Scientist: The target is the carrier domain of equisetin synthetase EqxS from Fusarium heterosporum: EILTPSEQRLSELWRRVLPLDPGTLTHESDFFLIGGNSILLVKLQTLLRQVSWTAPKLVTLMGSSTLGAMAGVLEDCG

The starting design is a 92-residue minibinder: SEVFRLLKAIAKKVGREGAPRALREIDKIMNKVGPAEKVALRLLVLAIVHRLENPEPGEGDEEAERVAMNFVRRSGVPEKDVIAVLRRILAQ

The predicted pose of the binder on its target:
Amino acid sequence: EILTPSEQRLSELWRRVLPLDPGTLTHESDFFLIGGNSILLVKLQTLLRQVSWTAPKLVTLMGSSTLGAMAGVLEDCG
Amino acid sequence: SEVFRLLKAIAKKVGREGAPRALREIDKIMNKVGPAEKVALRLLVLAIVHRLENPEPGEGDEEAERVAMNFVRRSGVPEKDVIAVLRRILAQ
Repeated sequence: EILTPSEQRLSELWRRVLPLDPGTLTHESDFFLIGGNSILLVKLQTLLRQVSWTAPKLVTLMGSSTLGAMAGVLEDCG
Repeated sequence: SEVFRLLKAIAKKVGREGAPRALREIDKIMNKVGPAEKVALRLLVLAIVHRLENPEPGEGDEEAERVAMNFVRRSGVPEKDVIAVLRRILAQ
């Protein structure tokens, strides 16, 4: 229920990329199930770079598409 | 695996210049197709993106194949059904 600091930071970036408000996000929320798509994932990768968060390859992000898994991958890159 | 081999063939046919259009078309129809088609199209997005990110042949294939096969396994869709859809797409 409570997001980690990394998950909270990532959730804010997801909200900036997604075209509609996804509502409450949990660590199990999946980017592609709440309105994300391949184009928006590219935008997310770009945004991650702009905020000085190391951005893994898109294939890696696709393989870890939940908020919790993606935050974990970003911590490992970081 | 046969799934990944087909994915690479389709992504090569799409090519780097065709990738943006292909991704837009896939995103447009994703919610309108059945389960096997959804899995196949998500894998195709992965393969197209993988090709764009890894211009050297073979680079990153191990991770990309692992991600693809894990997605098939978790989907619950029989691999043979995914293969059938991919073969149809490749034939077009």

Where does it sit?

Colleague: On a hydrophobic patch formed by the target's Phe32, Leu58, Val59 and Met62, bordered by polar residues such as Ser38 and Lys57. The binder's third helix supplies most contacts, helped by the second and fourth. All structures and binding changes here are computational predictions rather than observations.

Scientist: Call the best design so far the template. Is binding preserved, improved or reduced with glutamate in place of its Asp27, leucine in place of Glu53 and glutamate in place of Val67?

Colleague: Greatly reduced, the prediction says. In the template, Glu53 hydrogen-bonds to the backbone of target Leu58 and Val59, Asp27 bonds to target Ser38, and Val67 rests on target Gly63. Leucine's side chain cannot hydrogen-bond, which may matter, but the mutant cannot be placed reliably.

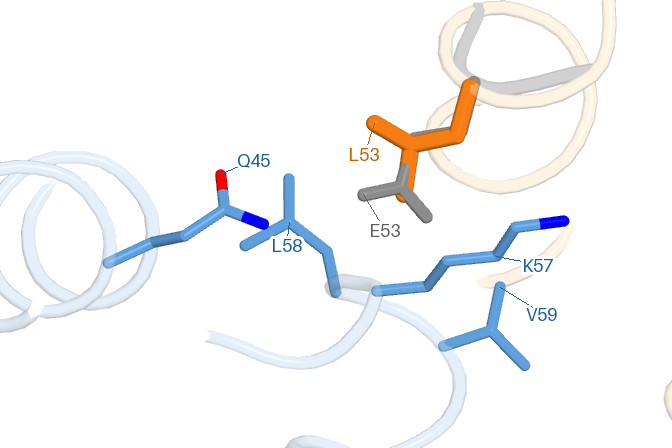
Leucine in place of Glu53, overlaid on the template's pose near target Leu58 and Val59, with the old side chain gray, the new orange and target residues blue. Throughout, dashed lines are the polar contacts of just the one model drawn; the discussion ignores those that don't recur across predictions.

Scientist: What happens to affinity with asparagine in place of His50 and glycine in place of Glu56?

Colleague: Predicted affinity rises, and this becomes the template. Position 50, on the third helix, touches target Val59 before and after, while loop position 56 has no lasting contact. Binder Leu46 now also reaches Val59, so better hydrophobic packing may contribute, though neither substitution can be credited alone.

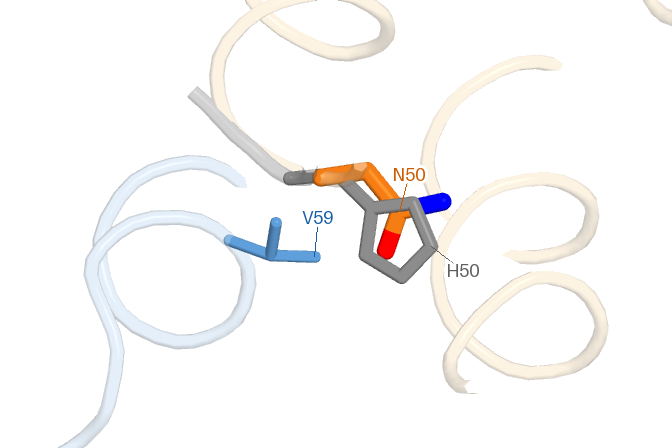
Asparagine in place of His50, beside target Val59.

Scientist: What is your best estimate for tryptophan in place of Arg42, phenylalanine in place of Ala64 and serine in place of Val67?

Colleague: Binding weakens sharply, by this estimate. Arg42 lay against target Phe32, Ala64 grazed target Val59, and Val67 met target Gly63. Two new aromatic rings might crowd the interface, but there is no dependable pose to confirm that.

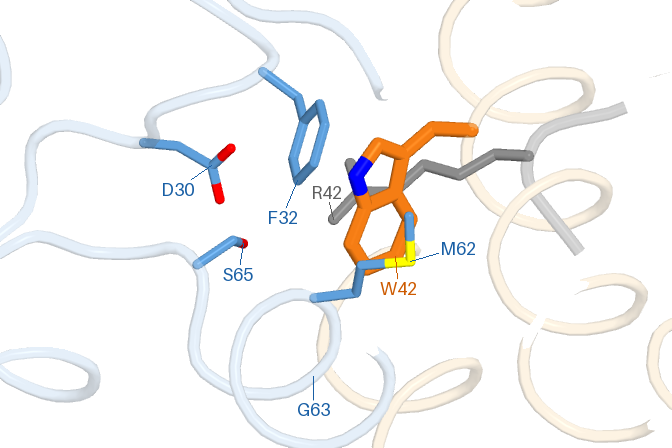
Tryptophan in place of Arg42, with target Asp30, Phe32 and Met62.

Scientist: How does binding fare with lysine in place of Arg24, aspartate in place of Arg42 and valine in place of Ile83?

Colleague: It is predicted to improve greatly, and all three enter the template. Positions 24 and 83 make no steady contact. Asp42, on the third helix, keeps arginine's contact with target Phe32, adds Asn37, and hydrogen-bonds to Ser38's side chain and backbone. A short hydrogen-bond acceptor seems well suited there, although it is not tested alone.

The binder also shifts. Its Leu23 and Ile26 settle against target Ile39, and its Asp27 trades target Asn37 and Ser38 for a salt bridge with Lys43. Binder Val45 leaves target Met62.

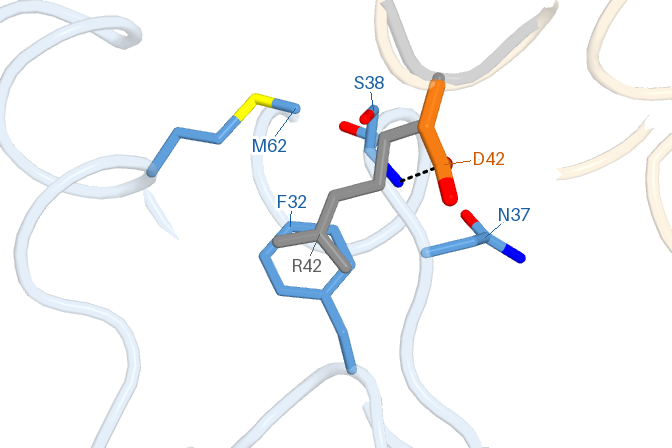
Aspartate in place of Arg42 near target Phe32, Asn37 and Ser38, with the old binder overlaid on the new pose.

Scientist: What does affinity do with glutamate in place of Asp27, histidine in place of Asp42 and lysine in place of Arg74?

Colleague: Computed affinity falls steeply. Glu27 keeps the salt bridge to target Lys43, and His42 still hydrogen-bonds to target Ser38 but no longer packs against it. Lys74, on the fourth helix, loses arginine's salt bridge to target Asp30, suggesting that positive charge alone does not secure that pairing.

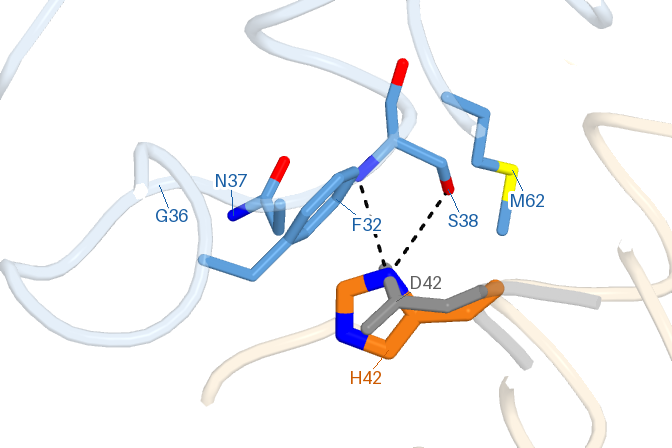
Histidine in place of Asp42, with target Phe32, Asn37 and Ser38.

Scientist: Would you expect arginine in place of Lys38, lysine in place of Leu43 and leucine in place of Glu53 to strengthen, weaken or preserve binding?

Colleague: Weaken it greatly, by this estimate. Lys38 bonded to the backbone of target Gly36, Leu43 brushed target Met62, and Glu53 bonded to target Gln45 and the Leu58 backbone. No trustworthy pose emerges, so lost hydrogen bonds and a charge beside methionine are only possible causes.

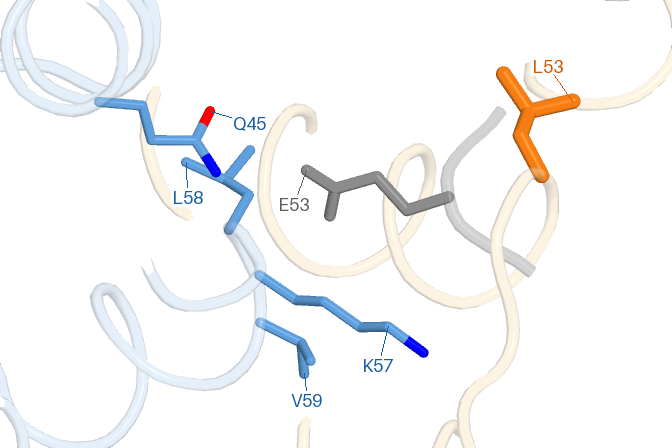
Leucine in place of Glu53, overlaid on the template's pose near target Gln45, Lys57 and Leu58.

Scientist: Is binding preserved, improved or reduced with methionine in place of Val45 and leucine in place of Val49?

Colleague: Much reduced, as modelled. Both third-helix positions keep their target partners, Ser38 and Ile39 for 45 and Leu58 for 49. Binder Glu63 gains a bond to target Thr60, but the second helix loses packing on Ile39 and the bridge to target Lys43. The longer side chains may push that helix away.

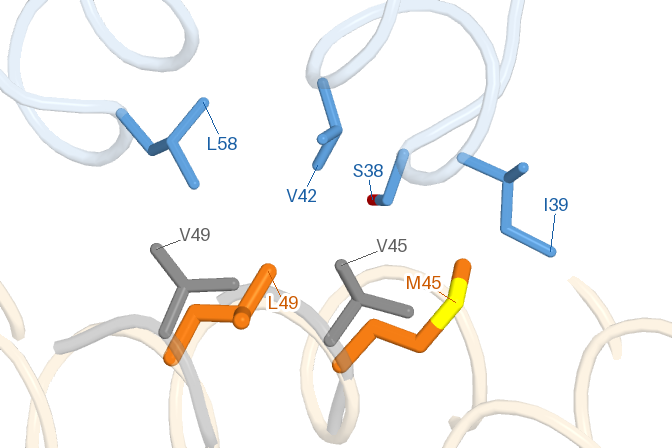
Methionine in place of Val45 and leucine in place of Val49, with target Ser38, Ile39 and Leu58.

Scientist: What happens to affinity with lysine in place of Glu53 and valine in place of Phe71?

Colleague: Predicted affinity drops sharply. Lys53 gives up glutamate's hydrogen bonds and brings positive charge near target Arg49. Phe71 covered target Phe32 and Met62, whereas valine only skims Met62. Binder Arg74 swaps its salt bridge for a backbone bond, and Asp42 and Asn54 each lose a hydrogen bond. Repulsion and lost packing could both contribute.

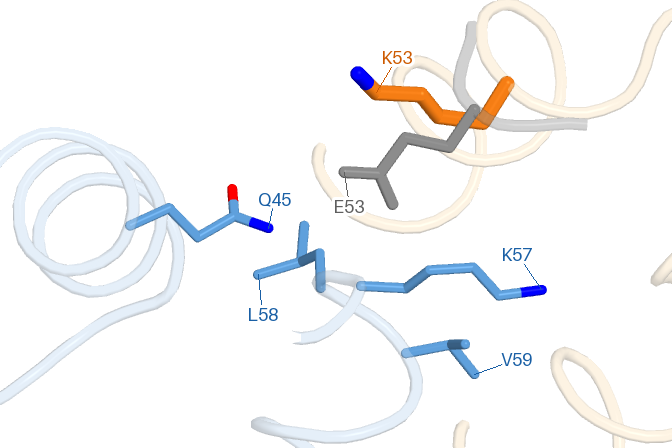
Lysine in place of Glu53, with target Gln45, Lys57 and Leu58.

Scientist: Could you estimate the effect of glutamate in place of Lys24, asparagine in place of Arg51 and valine in place of Ala64?

Colleague: Binding is roughly preserved, by this estimate, so the template stays. Positions 24 and 51 have no stable target contact either way, which probably explains their tolerance. Val64 meets target Val59 more fully than alanine does, without evident benefit.

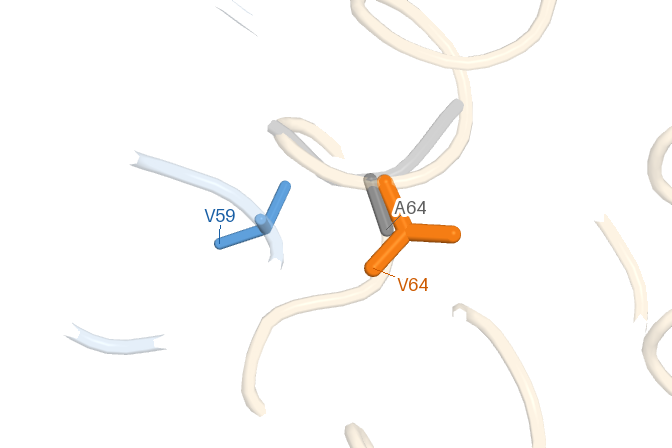
Valine in place of Ala64, beside target Val59.

Scientist: How does binding respond to alanine in place of Val3 and asparagine in place of Asp42?

Colleague: It is predicted to be about the same, and the template is unchanged. Position 3 makes no steady contact. Asn42 loses touch with target Phe32 but retains the bonds to Ser38, suggesting that shape and hydrogen bonding matter more here than negative charge.

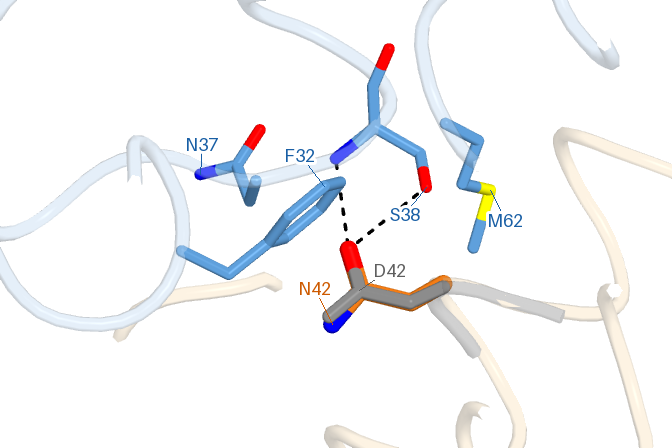
Asparagine in place of Asp42, with target Phe32, Asn37 and Ser38.

Scientist: And affinity with serine in place of Asp27 and proline in place of Asp42?

Colleague: Modelled affinity falls a long way. Ser27 still touches target Ile39 but cannot form the salt bridge to Lys43. Pro42 has no polar side chain and keeps only its backbone bond to target Ser38. Either loss could be responsible.

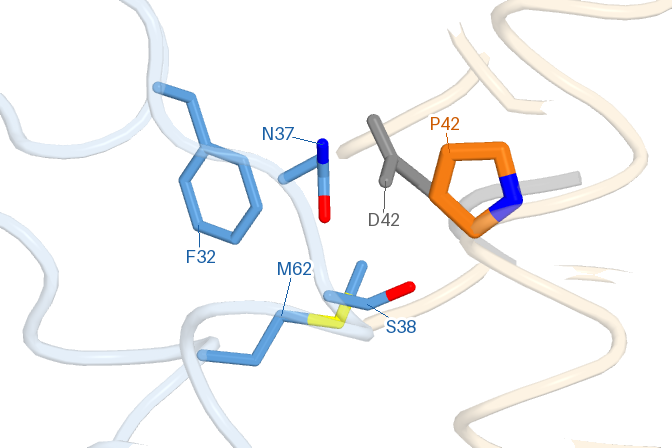
Proline in place of Asp42, with target Phe32, Asn37 and Ser38.

Scientist: What is your estimate for phenylalanine in place of Leu46, leucine in place of Ala64 and alanine in place of Val67?

Colleague: Binding is expected to weaken. Leu46 sat on target Val59 and Met62; phenylalanine leaves Val59 and adds target Phe32, Ser38, Leu41 and Leu58. Leu64 meets Val59, but Ala67 loses target Val59 and Gly63, and binder Asp42 loses its backbone bond. Touching more residues need not mean fitting better.

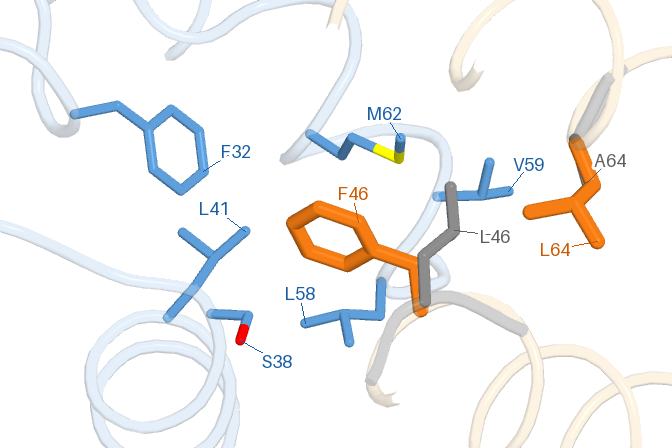
Phenylalanine in place of Leu46 and leucine in place of Ala64, with target Phe32, Val59 and Met62.

Scientist: Is binding preserved, improved or reduced with valine in place of Ile26, leucine in place of Asp42 and arginine in place of Leu46?

Colleague: Heavily reduced, in the prediction. Ile26 lay on target Ile39, and the mutant's placement is too uncertain to read new contacts. Plausibly, leucine forfeits the side-chain bonds to target Ser38, while arginine brings charge onto the hydrophobic patch.

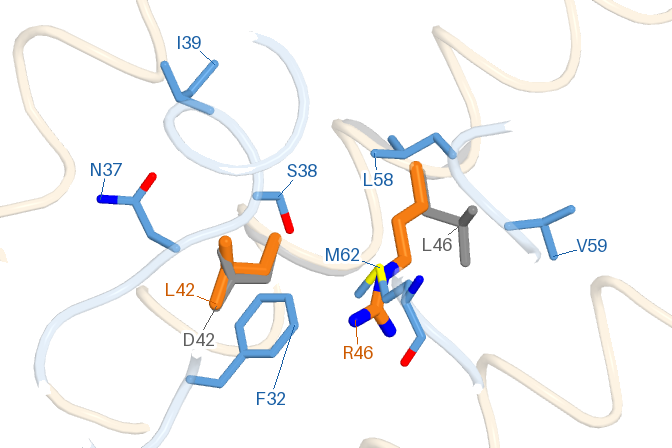
Leucine in place of Asp42 and arginine in place of Leu46, overlaid on the template's pose near target Ser38, Val59 and Met62.

Scientist: What happens to affinity with tryptophan in place of Glu53, leucine in place of Ala64 and histidine in place of Phe71?

Colleague: Computed affinity falls. Trp53 stays against target Lys57 but loses the bonds to Gln45 and Leu58, one likely cost. Leu64 only grazes target Val59, His71 keeps phenylalanine's partners, and binder Leu23 slips off target Ile39.

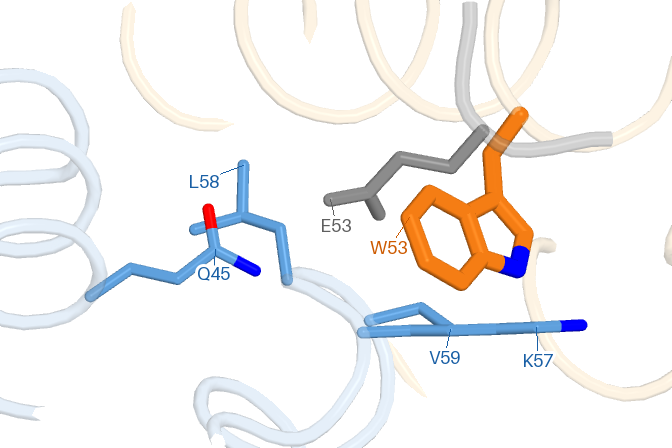
Tryptophan in place of Glu53, with target Gln45, Lys57 and Leu58.

Scientist: Would methionine in place of Val49 and lysine in place of Asn54 strengthen, weaken or preserve binding?

Colleague: Roughly preserve it, by this estimate, so neither is kept. Met49 holds target Leu58 and adds Val42. Lys54, in a loop, loses asparagine's bond to target Lys57, and binder Asp42 loses its backbone bond. Gains and losses may cancel.

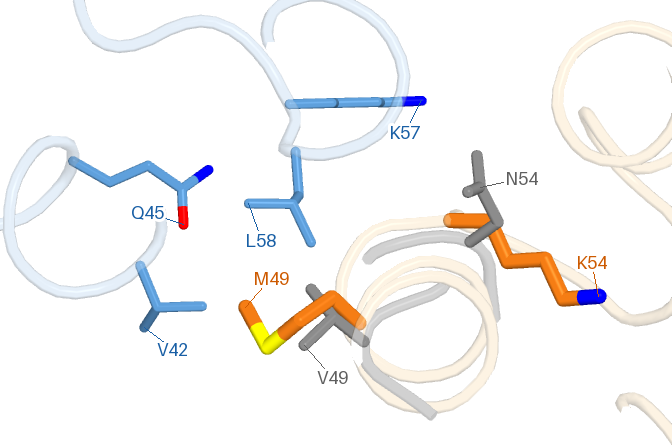
Methionine in place of Val49 and lysine in place of Asn54, with target Val42, Lys57 and Leu58.

Scientist: How does binding fare with phenylalanine in place of Leu23 and tyrosine in place of both Glu63 and Ala64?

Colleague: It is predicted to be reduced. Position 23 still touches target Ile39, position 63 still touches target Val59, and Tyr64 meets Val59 more fully. These contacts do not explain the decline.

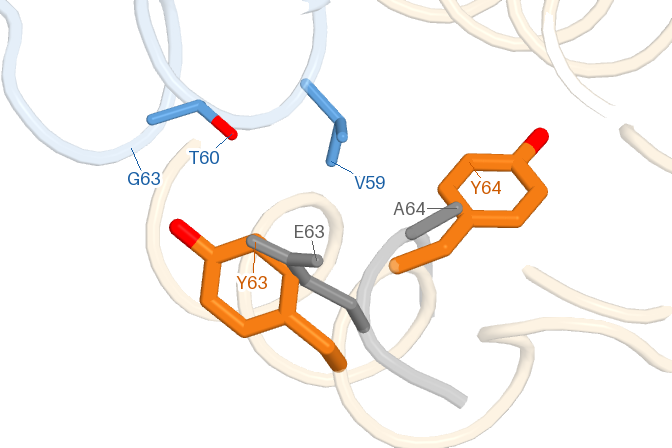
Tyrosine in place of Glu63 and Ala64, with target Val59, Thr60 and Gly63.

Scientist: What does affinity do with tryptophan in place of Asp27 and tyrosine in place of Val45?

Colleague: Predicted affinity falls sharply. Both positions keep their packing partners, but the bridge to target Lys43 disappears. Binder Met30 reaches target Ile39 as binder Leu23 and Ile26 leave it, and Glu53 loses target Gln45. The large rings may disturb how the helices sit.

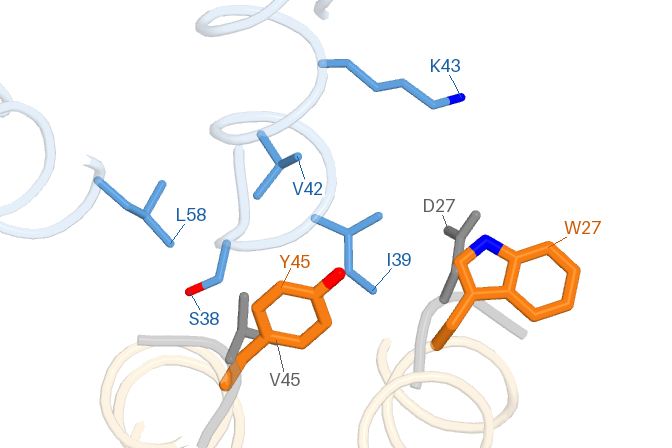
Tyrosine in place of Val45 and tryptophan in place of Asp27, with target Ser38, Ile39 and Lys43.

Scientist: Which design comes out best overall?

Colleague: The template carrying Lys24, Asp42, Asn50, Gly56 and Val83. It has a confidently modelled interface and is predicted to bind far better than the start: SEVFRLLKAIAKKVGREGAPRALKEIDKIMNKVGPAEKVALDLLVLAIVNRLENPGPGEGDEEAERVAMNFVRRSGVPEKDVVAVLRRILAQ

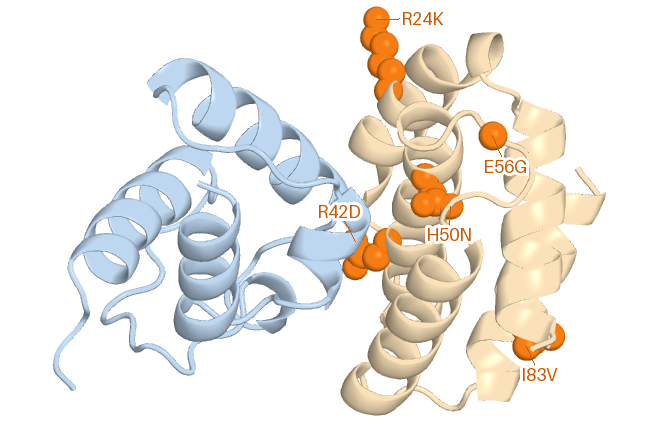
The final complex, with the target pale blue, the binder pale orange and side chains that differ from the start as orange spheres.

Scientist: So what does this target want from a binder?

Colleague: The predictions favor a hydrophobic center with polar anchors around it. Binder Leu46, Val49, Val67 and Phe71 cover the target's Phe32, Leu58, Val59 and Met62, while binder Leu23, Ile26 and a compact Val45 meet target Ile39. Position 42 suits aspartate or asparagine for bonding to target Ser38, and position 53 suits glutamate for target Gln45 and the Leu58 backbone. Binder Asp27 and Arg74 pair with target Lys43 and Asp30, respectively.

Because the substitutions come in groups, individual lessons remain inferences. Still, the predictions favor keeping those anchors, avoiding positive charge at 46 and 53, and avoiding extra bulk at 27 and 45 or new aromatic rings at 46 and 64.